# Nanobody design against an algal ubiquitin-like domain

The target is a ubiquitin-like domain-containing protein from the green algal family Scenedesmaceae, and the sequence used may be just one domain of it. The site combines a helical surface with neighbouring loops, offering both hydrophobic patches and polar groups. The binder is a 120-residue nanobody, numbered sequentially rather than by an antibody scheme.

Target sequence: MDLGQLEATKAAWGDERAKEIAQEEGQDCSIVLQLPDGTQHPHTFKMGATVAYVKLQVEQAYSIPMGKQKLTTSQGKTLIDPLSLADCPGITPDAACLVLVSEIGE

Starting nanobody: DVQLVESGGGLVQAGGSLGLSCAASGTISSINLMGWYRQAPGKQREMVATSYSNGNTEYADSAKGRFTISRDNAKNTVYLQMNSLKPEDTAVYYCNYLQFGGGVVKGNYWGQGTQVTVSS

In silico complex, binder last:
């Protein structure tokens, strides 16, 4: 179904918009989020999810405003908001990936 | 749908300045993130500066002190003033618009890119 139209998350937006957004597409990716306090929290995201979507989930779960978040891989690569996880270097569906969450301006 | 038009790129000597602009048109959300990203040949695309709709901004370390992002919400336009340009700033600069709503990303839009070339 090529709607380009939004079956937007029906609870959130309107019928058609959720399908324009890739956060529900692709293979599962196991992401371990290491928070600024050093604690590690396993999560699952779809490879089609953007880094912005991941930051939104971090804000909801841990109360770190997404505009203050910096996400980096264990290899030191900064993940940029508009890229999908599939386009991020060092992120693969084949193994759990450690992603460090730091706060900017603290 | 949102369409982005970048402008302001070009050739400039090291030490010079350029201003980029990115105008968004179409269905504009109240909660959004606009920003500038760049990609040099053989390198991955990287963030340069971002402006969240609530006024928060972020700069890459390489941009701090030299580049300033600003926005004009009435025109749905984001600007990047680049001063003290260096040859390593040479790249295609892309505007991005992320649209949020209902706890999710509702849209993710890229401009066509504008070339910035800094000669020594």
């Amino acid at each position: 179904m090529d709607l380009g139209q939004l079956e937007a998350t029906k609870a959130a937006w309107g019928d058609e918009r959720a399908k324009e957004i890739a956060q529900e597409e692709g293979q599962d990716c196991s992401i371990v989020l290491q928070l600024p306090d050093g604690t590690q929290h396993p999560h699952t995201f779809k490879m089609g999810a953007t880094v912005a979507y991941v930051k939104l989930q971090v804000e909801q779960a841990y109360s770190i405003p997404m505009g203050k978040q910096k996400l980096t891989t264990s290899q030191g690569k900064t993940l940029i908001d508009p890229l999908s996880l599939a386009d991020c270097p060092g992120i693969t569906p084949d193994a759990a990936c450690l992603v460090l969450v730091s706060e900017i301006g603290e | 749908d949102v369409q982005l038009v970048e402008s302001g790129g070009g050739l400039v000597q090291a030490g010079g300045s350029l201003g980029l602009s990115c105008a968004a048109s179409g269905t504009i959300s109240s909660i959004n993130l606009m920003g500038w990203y760049r990609q040099a040949p053989g390198k991955q695309r990287e963030m340069v500066a971002t402006s969240y709709s609530n006024g928060n901004t972020e700069y890459a370390d390489s941009a701090k002190g030299r580049f300033t992002i600003s926005r004009d919400n009435a025109k749905n336009t984001v600007y990047l003033q680049m001063n003290s340009l260096k040859p390593e700033d040479t790249a295609v600069y892309y505007c991005n618009y992320l649209q949020f709503g209902g706890g999710v990303v509702k849209g993710n839009y890229w401009g066509q890119g504008t070339q910035v070339t800094v000669s020594s």

In the starting model, the binder's CDR3 lies across target Ala52, Tyr53 and Leu56, with hydrogen bonds to Gln23, Gln57 and Pro82. CDR1 and the framework help cover the target's Ile80–Pro82 loop, while CDR2 reaches target Met66 and Ile104.

All structures and binding effects here are computed, not measured. Each variant mutates the template, meaning the best nanobody so far, and is compared with it.

## p.Gly103Ser and p.Asn108Tyr

Together, p.Gly103Ser and p.Asn108Tyr give a poorer predicted binder. In the template, these CDR3 residues both make hydrogen bonds: Gly103 through its backbone to target Gln57, and Asn108 to the backbone of target Pro82. The variant cannot be placed reliably. A bulky ring may be unable to replace the short amide, but the two effects are not separable.

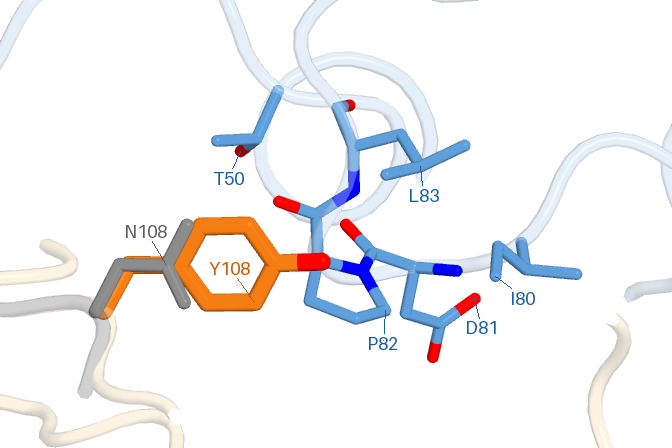
Position 108 near target Asp81 and Pro82, with p.Asn108Tyr overlaid on the template pose (old side chain gray, new orange, target blue). Throughout, dashed lines are the polar contacts of just the one model drawn; the text counts only contacts that most of the models share.

## p.Asn108Gln

The p.Asn108Gln variant is a poorer predicted binder, with an uncertain pose. Glutamine keeps the amide but adds a methylene, which suggests that the bond to the target's Pro82 backbone depends on exact reach.

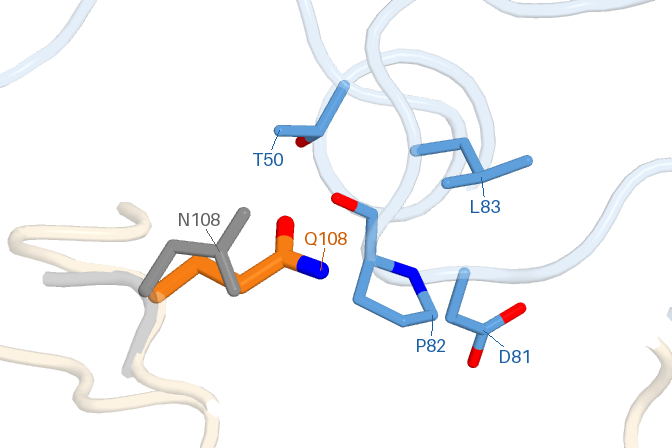
Target Asp81, Pro82 and Leu83 around p.Asn108Gln, overlaid on the template pose.

## p.Leu98Trp and p.Phe100Met

Combining p.Leu98Trp with p.Phe100Met in CDR3 yields a poorer predicted binder. Leu98 rests against target Asp81 and Pro82, and Phe100 covers target Ala52, Leu56 and Met66. Both replacements are hydrophobic, yet no dependable pose emerges, so shape may matter as much as hydrophobicity.

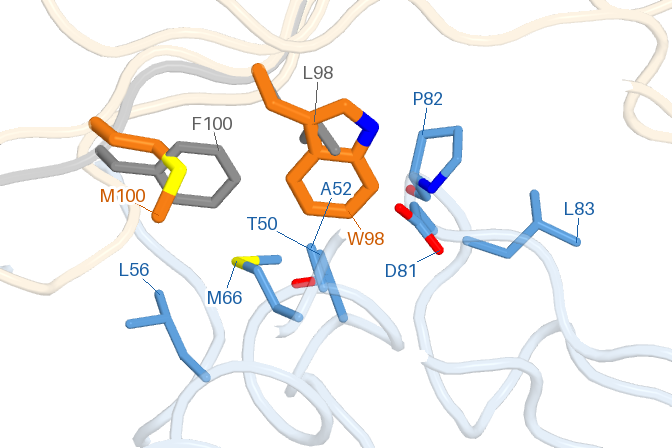
Target Ala52, Leu56, Met66 and Pro82 with p.Leu98Trp and p.Phe100Met, overlaid on the template pose.

## p.Lys106Tyr

With p.Lys106Tyr, the nanobody is a comparable predicted binder, and the template stays. The CDR3 lysine only grazes target Glu20. Tyrosine finds no lasting partner and the pose moves, so little appears to be lost or gained.

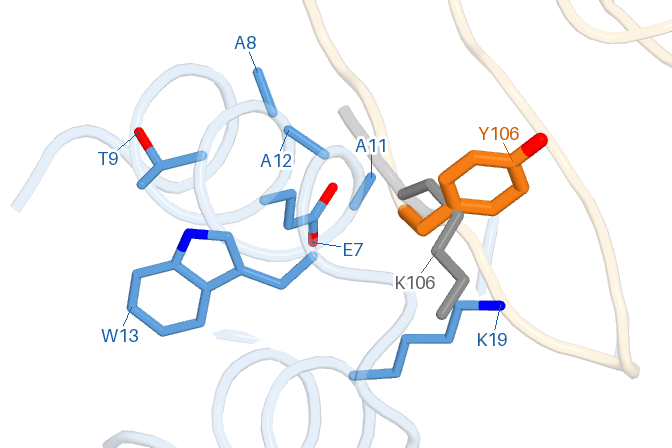
The p.Lys106Tyr mutation, with target Ala12, Trp13 and Lys19.

## p.Glu58Asn and p.Gly103Asn

The pair p.Glu58Asn and p.Gly103Asn makes a much better predicted binder and becomes the template. In CDR2, position 58 trades contact with target Ile104 for a hydrogen bond to the target's Gly67 backbone. Asn103 keeps the backbone bond to target Gln57, adds hydrogen bonds to Gln57 and Gln60, and leans against Gln60. An amide both donates and accepts, which suits these glutamines. Binder Tyr109 also gains a bond to target Lys19. Neither mutation can take sole credit.

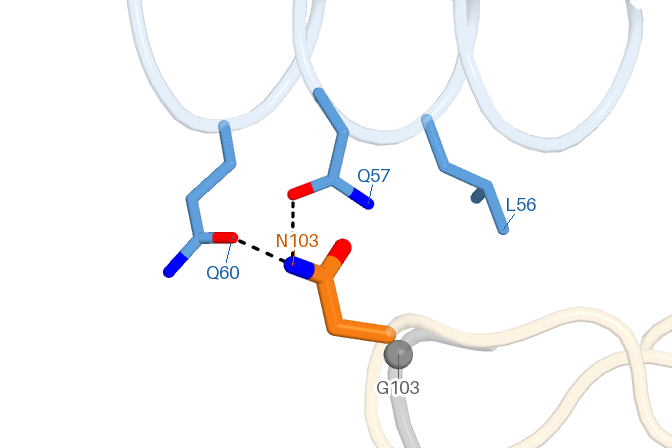
The p.Gly103Asn mutation beside target Leu56, Gln57 and Gln60.

## p.Leu98Ala and p.Phe100Pro

A far poorer predicted binder results from p.Leu98Ala with p.Phe100Pro, and its pose is unresolved. Alanine offers less surface to target Asp81 and Pro82. Proline removes the ring covering target Leu56 and Met66 and may also distort CDR3.

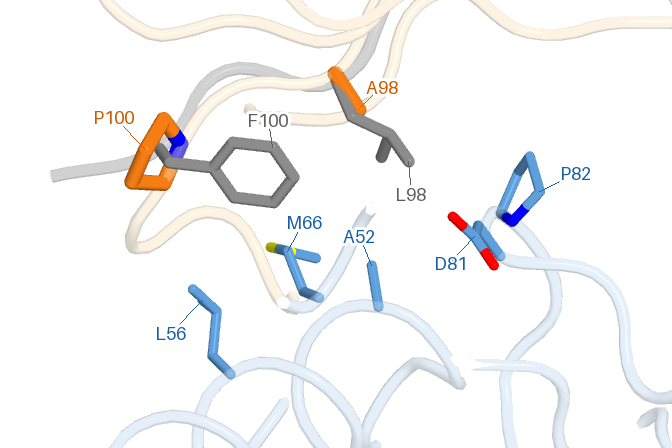
Target Leu56, Met66, Asp81 and Pro82 with p.Leu98Ala and p.Phe100Pro, overlaid on the template pose.

## p.Asn56Lys and p.Phe100Gly

The variant carrying p.Asn56Lys and p.Phe100Gly is a much poorer predicted binder, without a trustworthy pose. Asn56 in CDR2 only brushes target Gly67 and Lys68, and a lysine there could be repelled by Lys68. Glycine at 100 leaves no side chain for the hydrophobic patch around target Leu56. Either could explain the drop.

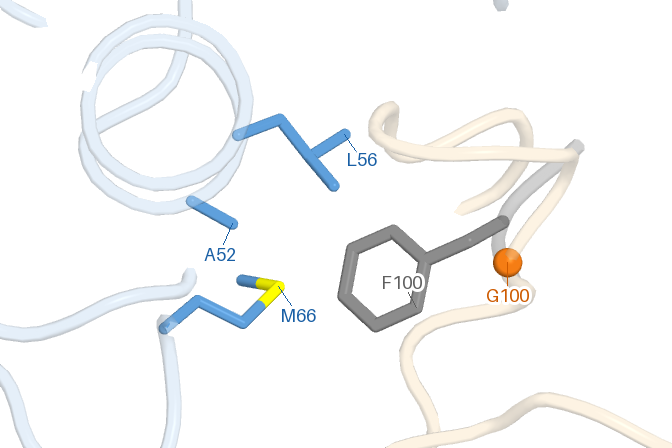
Target Ala52, Leu56 and Met66 around p.Phe100Gly, overlaid on the template pose.

## p.Lys106Trp

Introducing p.Lys106Trp gives a poorer predicted binder. In this template, Lys106 forms a salt bridge with target Glu20, which tryptophan exchanges for contact with target Trp13. Three other binder–target contacts go: Asn103's bond to Gln60, Val104's contact with Tyr53 and Tyr109's bond to Lys19. The lysine may have had more to lose here than when tyrosine replaced it.

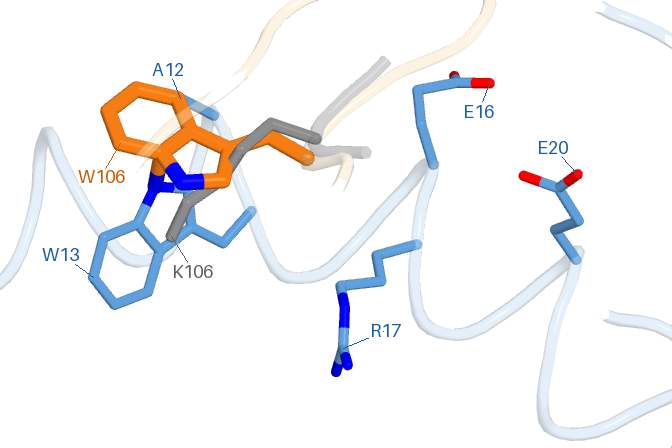
The p.Lys106Trp mutation near target Trp13 and Glu20.

## p.Asn58Val and p.Val105Ser

With p.Asn58Val and p.Val105Ser, the design is a far poorer predicted binder and has no reliable placement. Valine's side chain cannot reproduce Asn58's hydrogen bond to target Gly67. Val105 in CDR3 bonds through its backbone to target Gln23 and nestles against Ala52 and Tyr53, a nonpolar setting that probably suits serine less well.

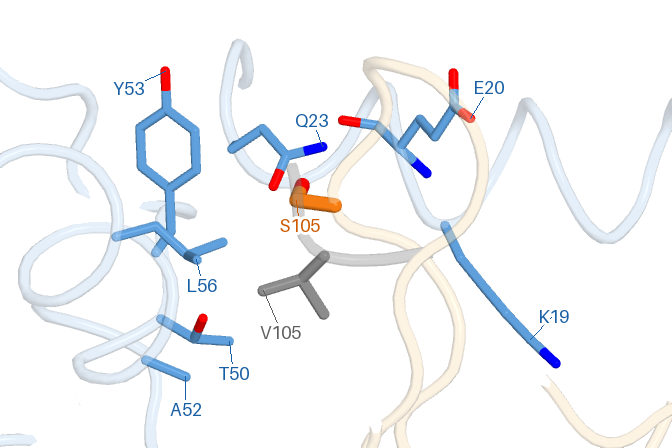
Target Gln23, Ala52 and Tyr53 around p.Val105Ser, overlaid on the template pose.

## p.Gly107Ser

The CDR3 mutation p.Gly107Ser produces a poorer predicted binder. Both residues merely skim target Lys19, while framework Gln44 and Arg45 gain contacts with target Pro89 and Ile80, respectively. The contacts do not explain the loss, though the loop may need glycine's flexibility.

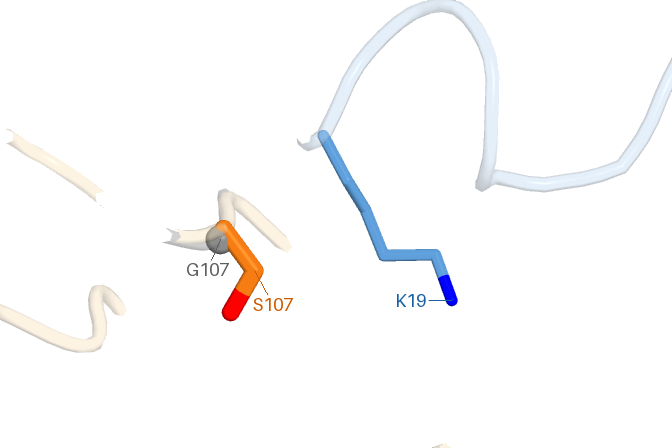
The p.Gly107Ser mutation near target Lys19, with the template overlaid on the new pose.

## p.Leu33Arg and p.Leu98Tyr

Pairing p.Leu33Arg in CDR1 with p.Leu98Tyr makes a much poorer predicted binder. Both leucines lie against target Asp81, and Leu98 also meets Pro82. Arginine could in principle pair with the aspartate, but the model settles on no clear pose. The two larger side chains may crowd this loop.

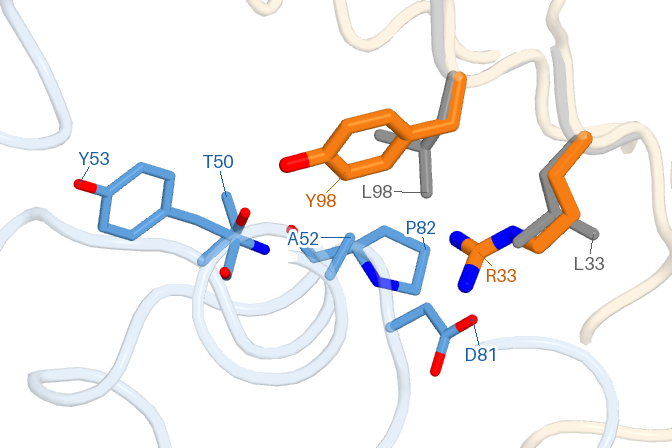
Target Asp81 and Pro82 with p.Leu33Arg and p.Leu98Tyr, overlaid on the template pose.

## p.Val105Pro

On its own, p.Val105Pro is a poorer predicted binder. Valine's backbone bond to target Gln23 and its contacts with Ala52 and Tyr53 give way to a glancing touch on Glu24. The pose shifts, and binder Asn103 loses its bonds to target Gln57 and its packing against Gln60. Proline lacks a backbone NH and restricts the chain, which plausibly displaces this stretch of CDR3.

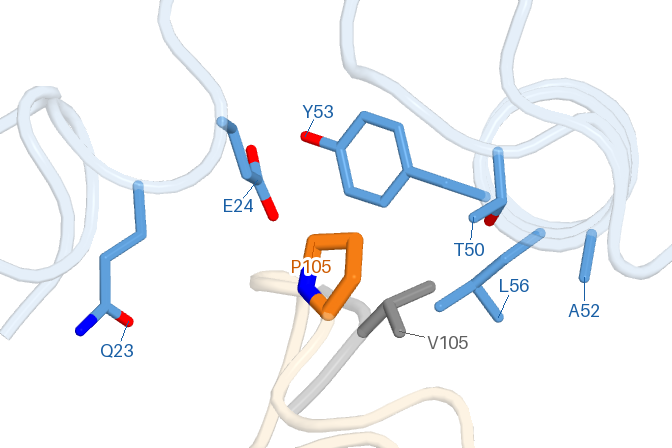
The p.Val105Pro mutation with target Gln23, Glu24, Ala52 and Tyr53.

## p.Phe100Ile

The p.Phe100Ile variant is a better predicted binder and is carried forward. Of target Ala52, Leu56 and Met66, isoleucine touches only Leu56. The hydrogen bonds from binder Asn58 to target Gly67 and from binder Tyr109 to target Lys19 also disappear. These losses cannot explain the gain, but a compact, branched hydrophobe may fit more comfortably than the ring.

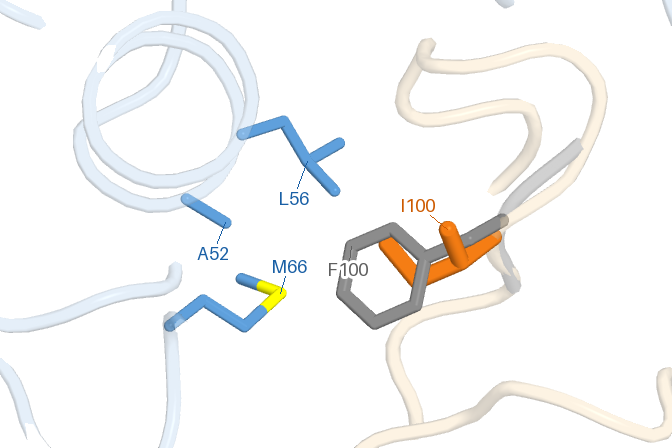
The p.Phe100Ile mutation facing target Ala52, Leu56 and Met66.

## p.Val105Tyr

A much poorer predicted binder comes from p.Val105Tyr, whose position on the target is uncertain. The space valine fills beside target Ala52 and Tyr53 is probably too tight for a ring, which would also endanger the backbone bond to Gln23.

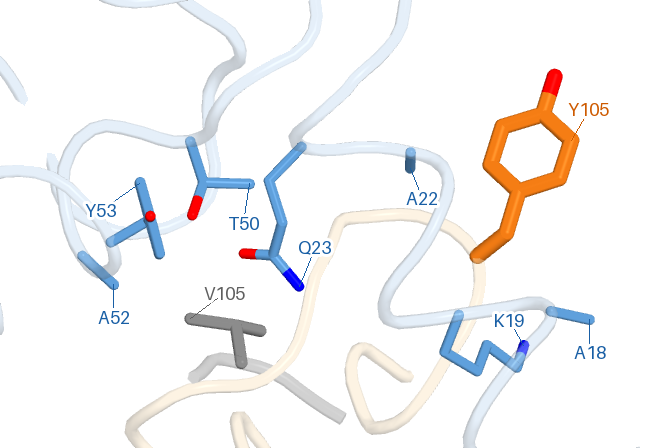
Target Gln23, Ala52 and Tyr53 around p.Val105Tyr, overlaid on the template pose.

## p.Val104Leu and p.Gly107Glu

Together, p.Val104Leu and p.Gly107Glu make a far poorer predicted binder, with no credible pose. Binder Val104 sits against target Tyr53, whereas Gly107 has no consistent partner. Leucine may fit less well, or glutamate may restrict the loop and bring charge near target Glu20.

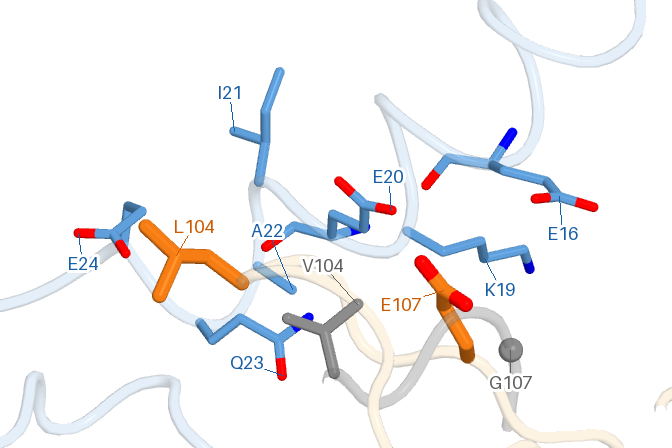
Target residues Lys19 to Glu24 with p.Val104Leu and p.Gly107Glu, overlaid on the template pose.

## p.Leu33Ile and p.Tyr52Phe

The combination of p.Leu33Ile and p.Tyr52Phe is a poorer predicted binder. Position 33 still touches target Met66, and position 52 in CDR2 still covers Met66 and Gly67, but phenylalanine lacks the hydroxyl that bonds to target Asp81. Binder Asn58 regains its bond to target Gly67, while Asn56 loses contact with that residue. The missing hydroxyl is a likely cause, though it is not tested alone.

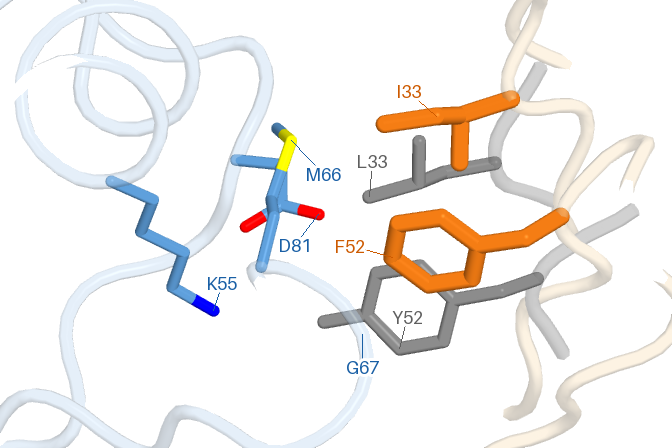
The p.Leu33Ile and p.Tyr52Phe mutations near target Met66, Gly67 and Asp81.

## p.Asn108Gln on the p.Phe100Ile template

In this background, p.Asn108Gln is a much poorer predicted binder, again without a dependable pose. The template still has Asn108 bonded to the target's Pro82 backbone, strengthening the inference that the amide's length matters.

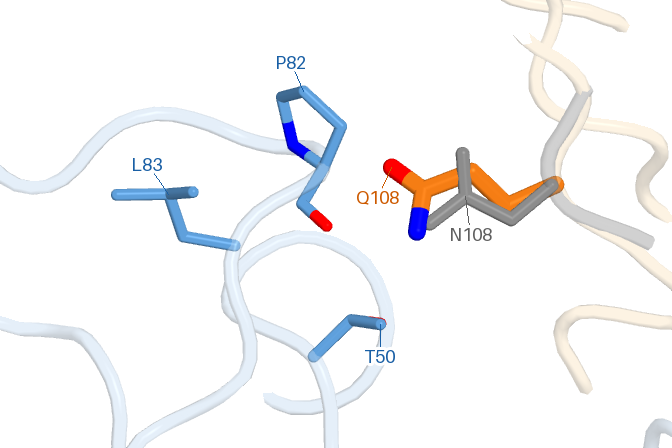
Target Thr50, Pro82 and Leu83 around p.Asn108Gln, overlaid on the template pose.

## p.Asn56Tyr and p.Leu98Ile

Adding p.Asn56Tyr and p.Leu98Ile gives a better predicted binder, which becomes the template. Tyr56 keeps contact with target Gly67 and Lys68 and extends to Pro65, a natural partner for an aromatic ring. Ile98 retains target Asp81 and Pro82 and adds Ala52. The pose adjusts, and binder Asn108 now also rests against Pro82. Broader packing probably helps, but each mutation's share is unknown.

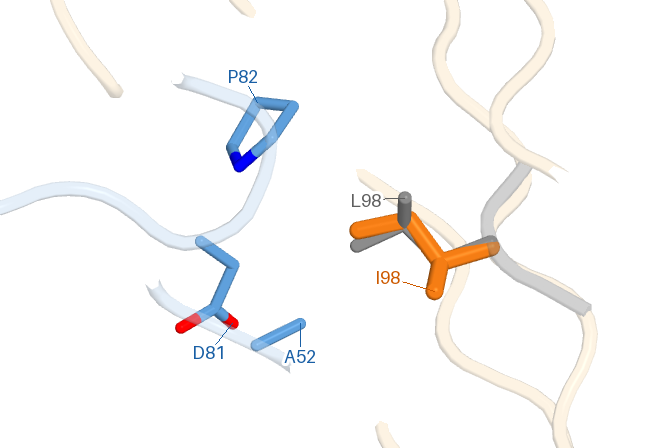
The p.Leu98Ile mutation among target Ala52, Asp81 and Pro82, with the template overlaid on the new pose.

## p.Leu33Val and p.Asn103Glu

With p.Leu33Val and p.Asn103Glu, the nanobody is a far poorer predicted binder. The shorter Val33 hardly reaches target Met66, Asp81 or Ala52. Glu103, whose carboxylate cannot donate hydrogen bonds, leaves target Gln57 and Gln60 for Tyr53. In the shifted pose, binder Ile98 gains target Thr50, and Ile100 gains Ala52 and Tyr53. These apparently do not offset the losses, which also include binder Tyr37, Tyr56 and Val104 parting from target Ile80, Gly67 and Tyr53, respectively.

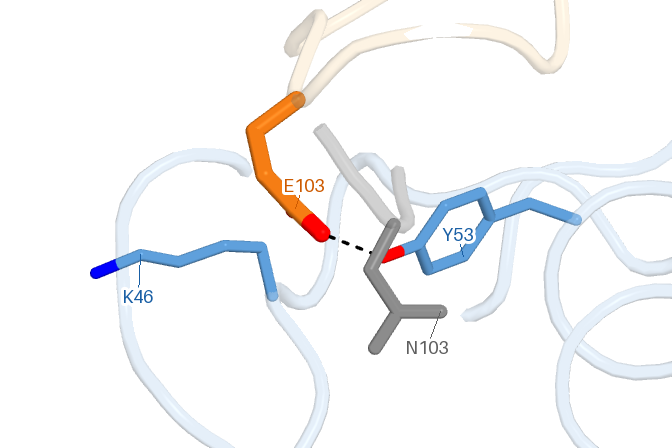
The p.Asn103Glu mutation with target Lys46 and Tyr53, with the template overlaid on the new pose.

## The resulting design

The best design carries p.Asn56Tyr, p.Glu58Asn, p.Leu98Ile, p.Phe100Ile and p.Gly103Asn. It is a much better predicted binder than the starting nanobody, and its interface is modelled with confidence.

Final nanobody: DVQLVESGGGLVQAGGSLGLSCAASGTISSINLMGWYRQAPGKQREMVATSYSNGYTNYADSAKGRFTISRDNAKNTVYLQMNSLKPEDTAVYYCNYIQIGGNVVKGNYWGQGTQVTVSS

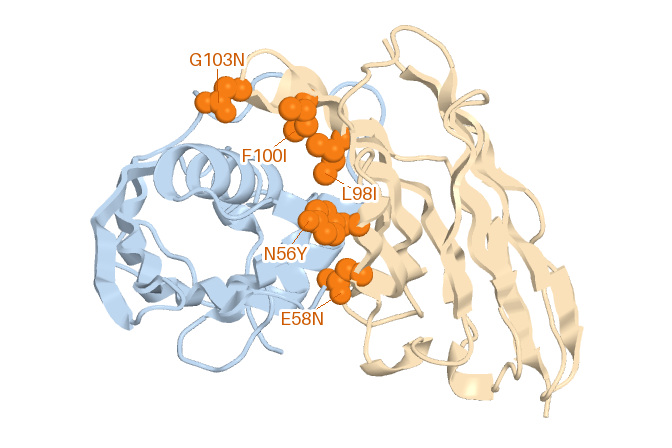
The final complex, with the target pale blue, the binder pale orange and the mutated side chains as orange spheres.

## What this target wants

The predictions favor a close fit around the target's Ile80–Pro82 loop, supplied by binder Leu33, Tyr37, Asn96, Ile98 and Trp110. Two hydrogen bonds secure it: binder Tyr52 to the Asp81 side chain, and binder Asn108 to the Pro82 backbone. Even glutamine at 108 is disfavored.

Along the target's Ala52–Tyr53 surface, they favor branched aliphatic residues: Ile98, Val104 and Val105, the last also bonding through its backbone to target Gln23. Isoleucine is preferred to phenylalanine at 100, although it has no steady contact in the final model. Asparagine at 103 suits target Gln57 and Gln60, and tyrosines at 52 and 56 cover the target's Pro65–Lys68 stretch. Asn58 ends up against target Ile104, so its earlier bond to Gly67 seems dispensable.

The predictions argue against proline or a large ring at 105, tryptophan at 106, and replacing Gly107. On the weaker evidence of paired mutations, they also disfavor aromatics or alanine at 98, glycine or proline at 100, and charged residues at 33, 56 or 103.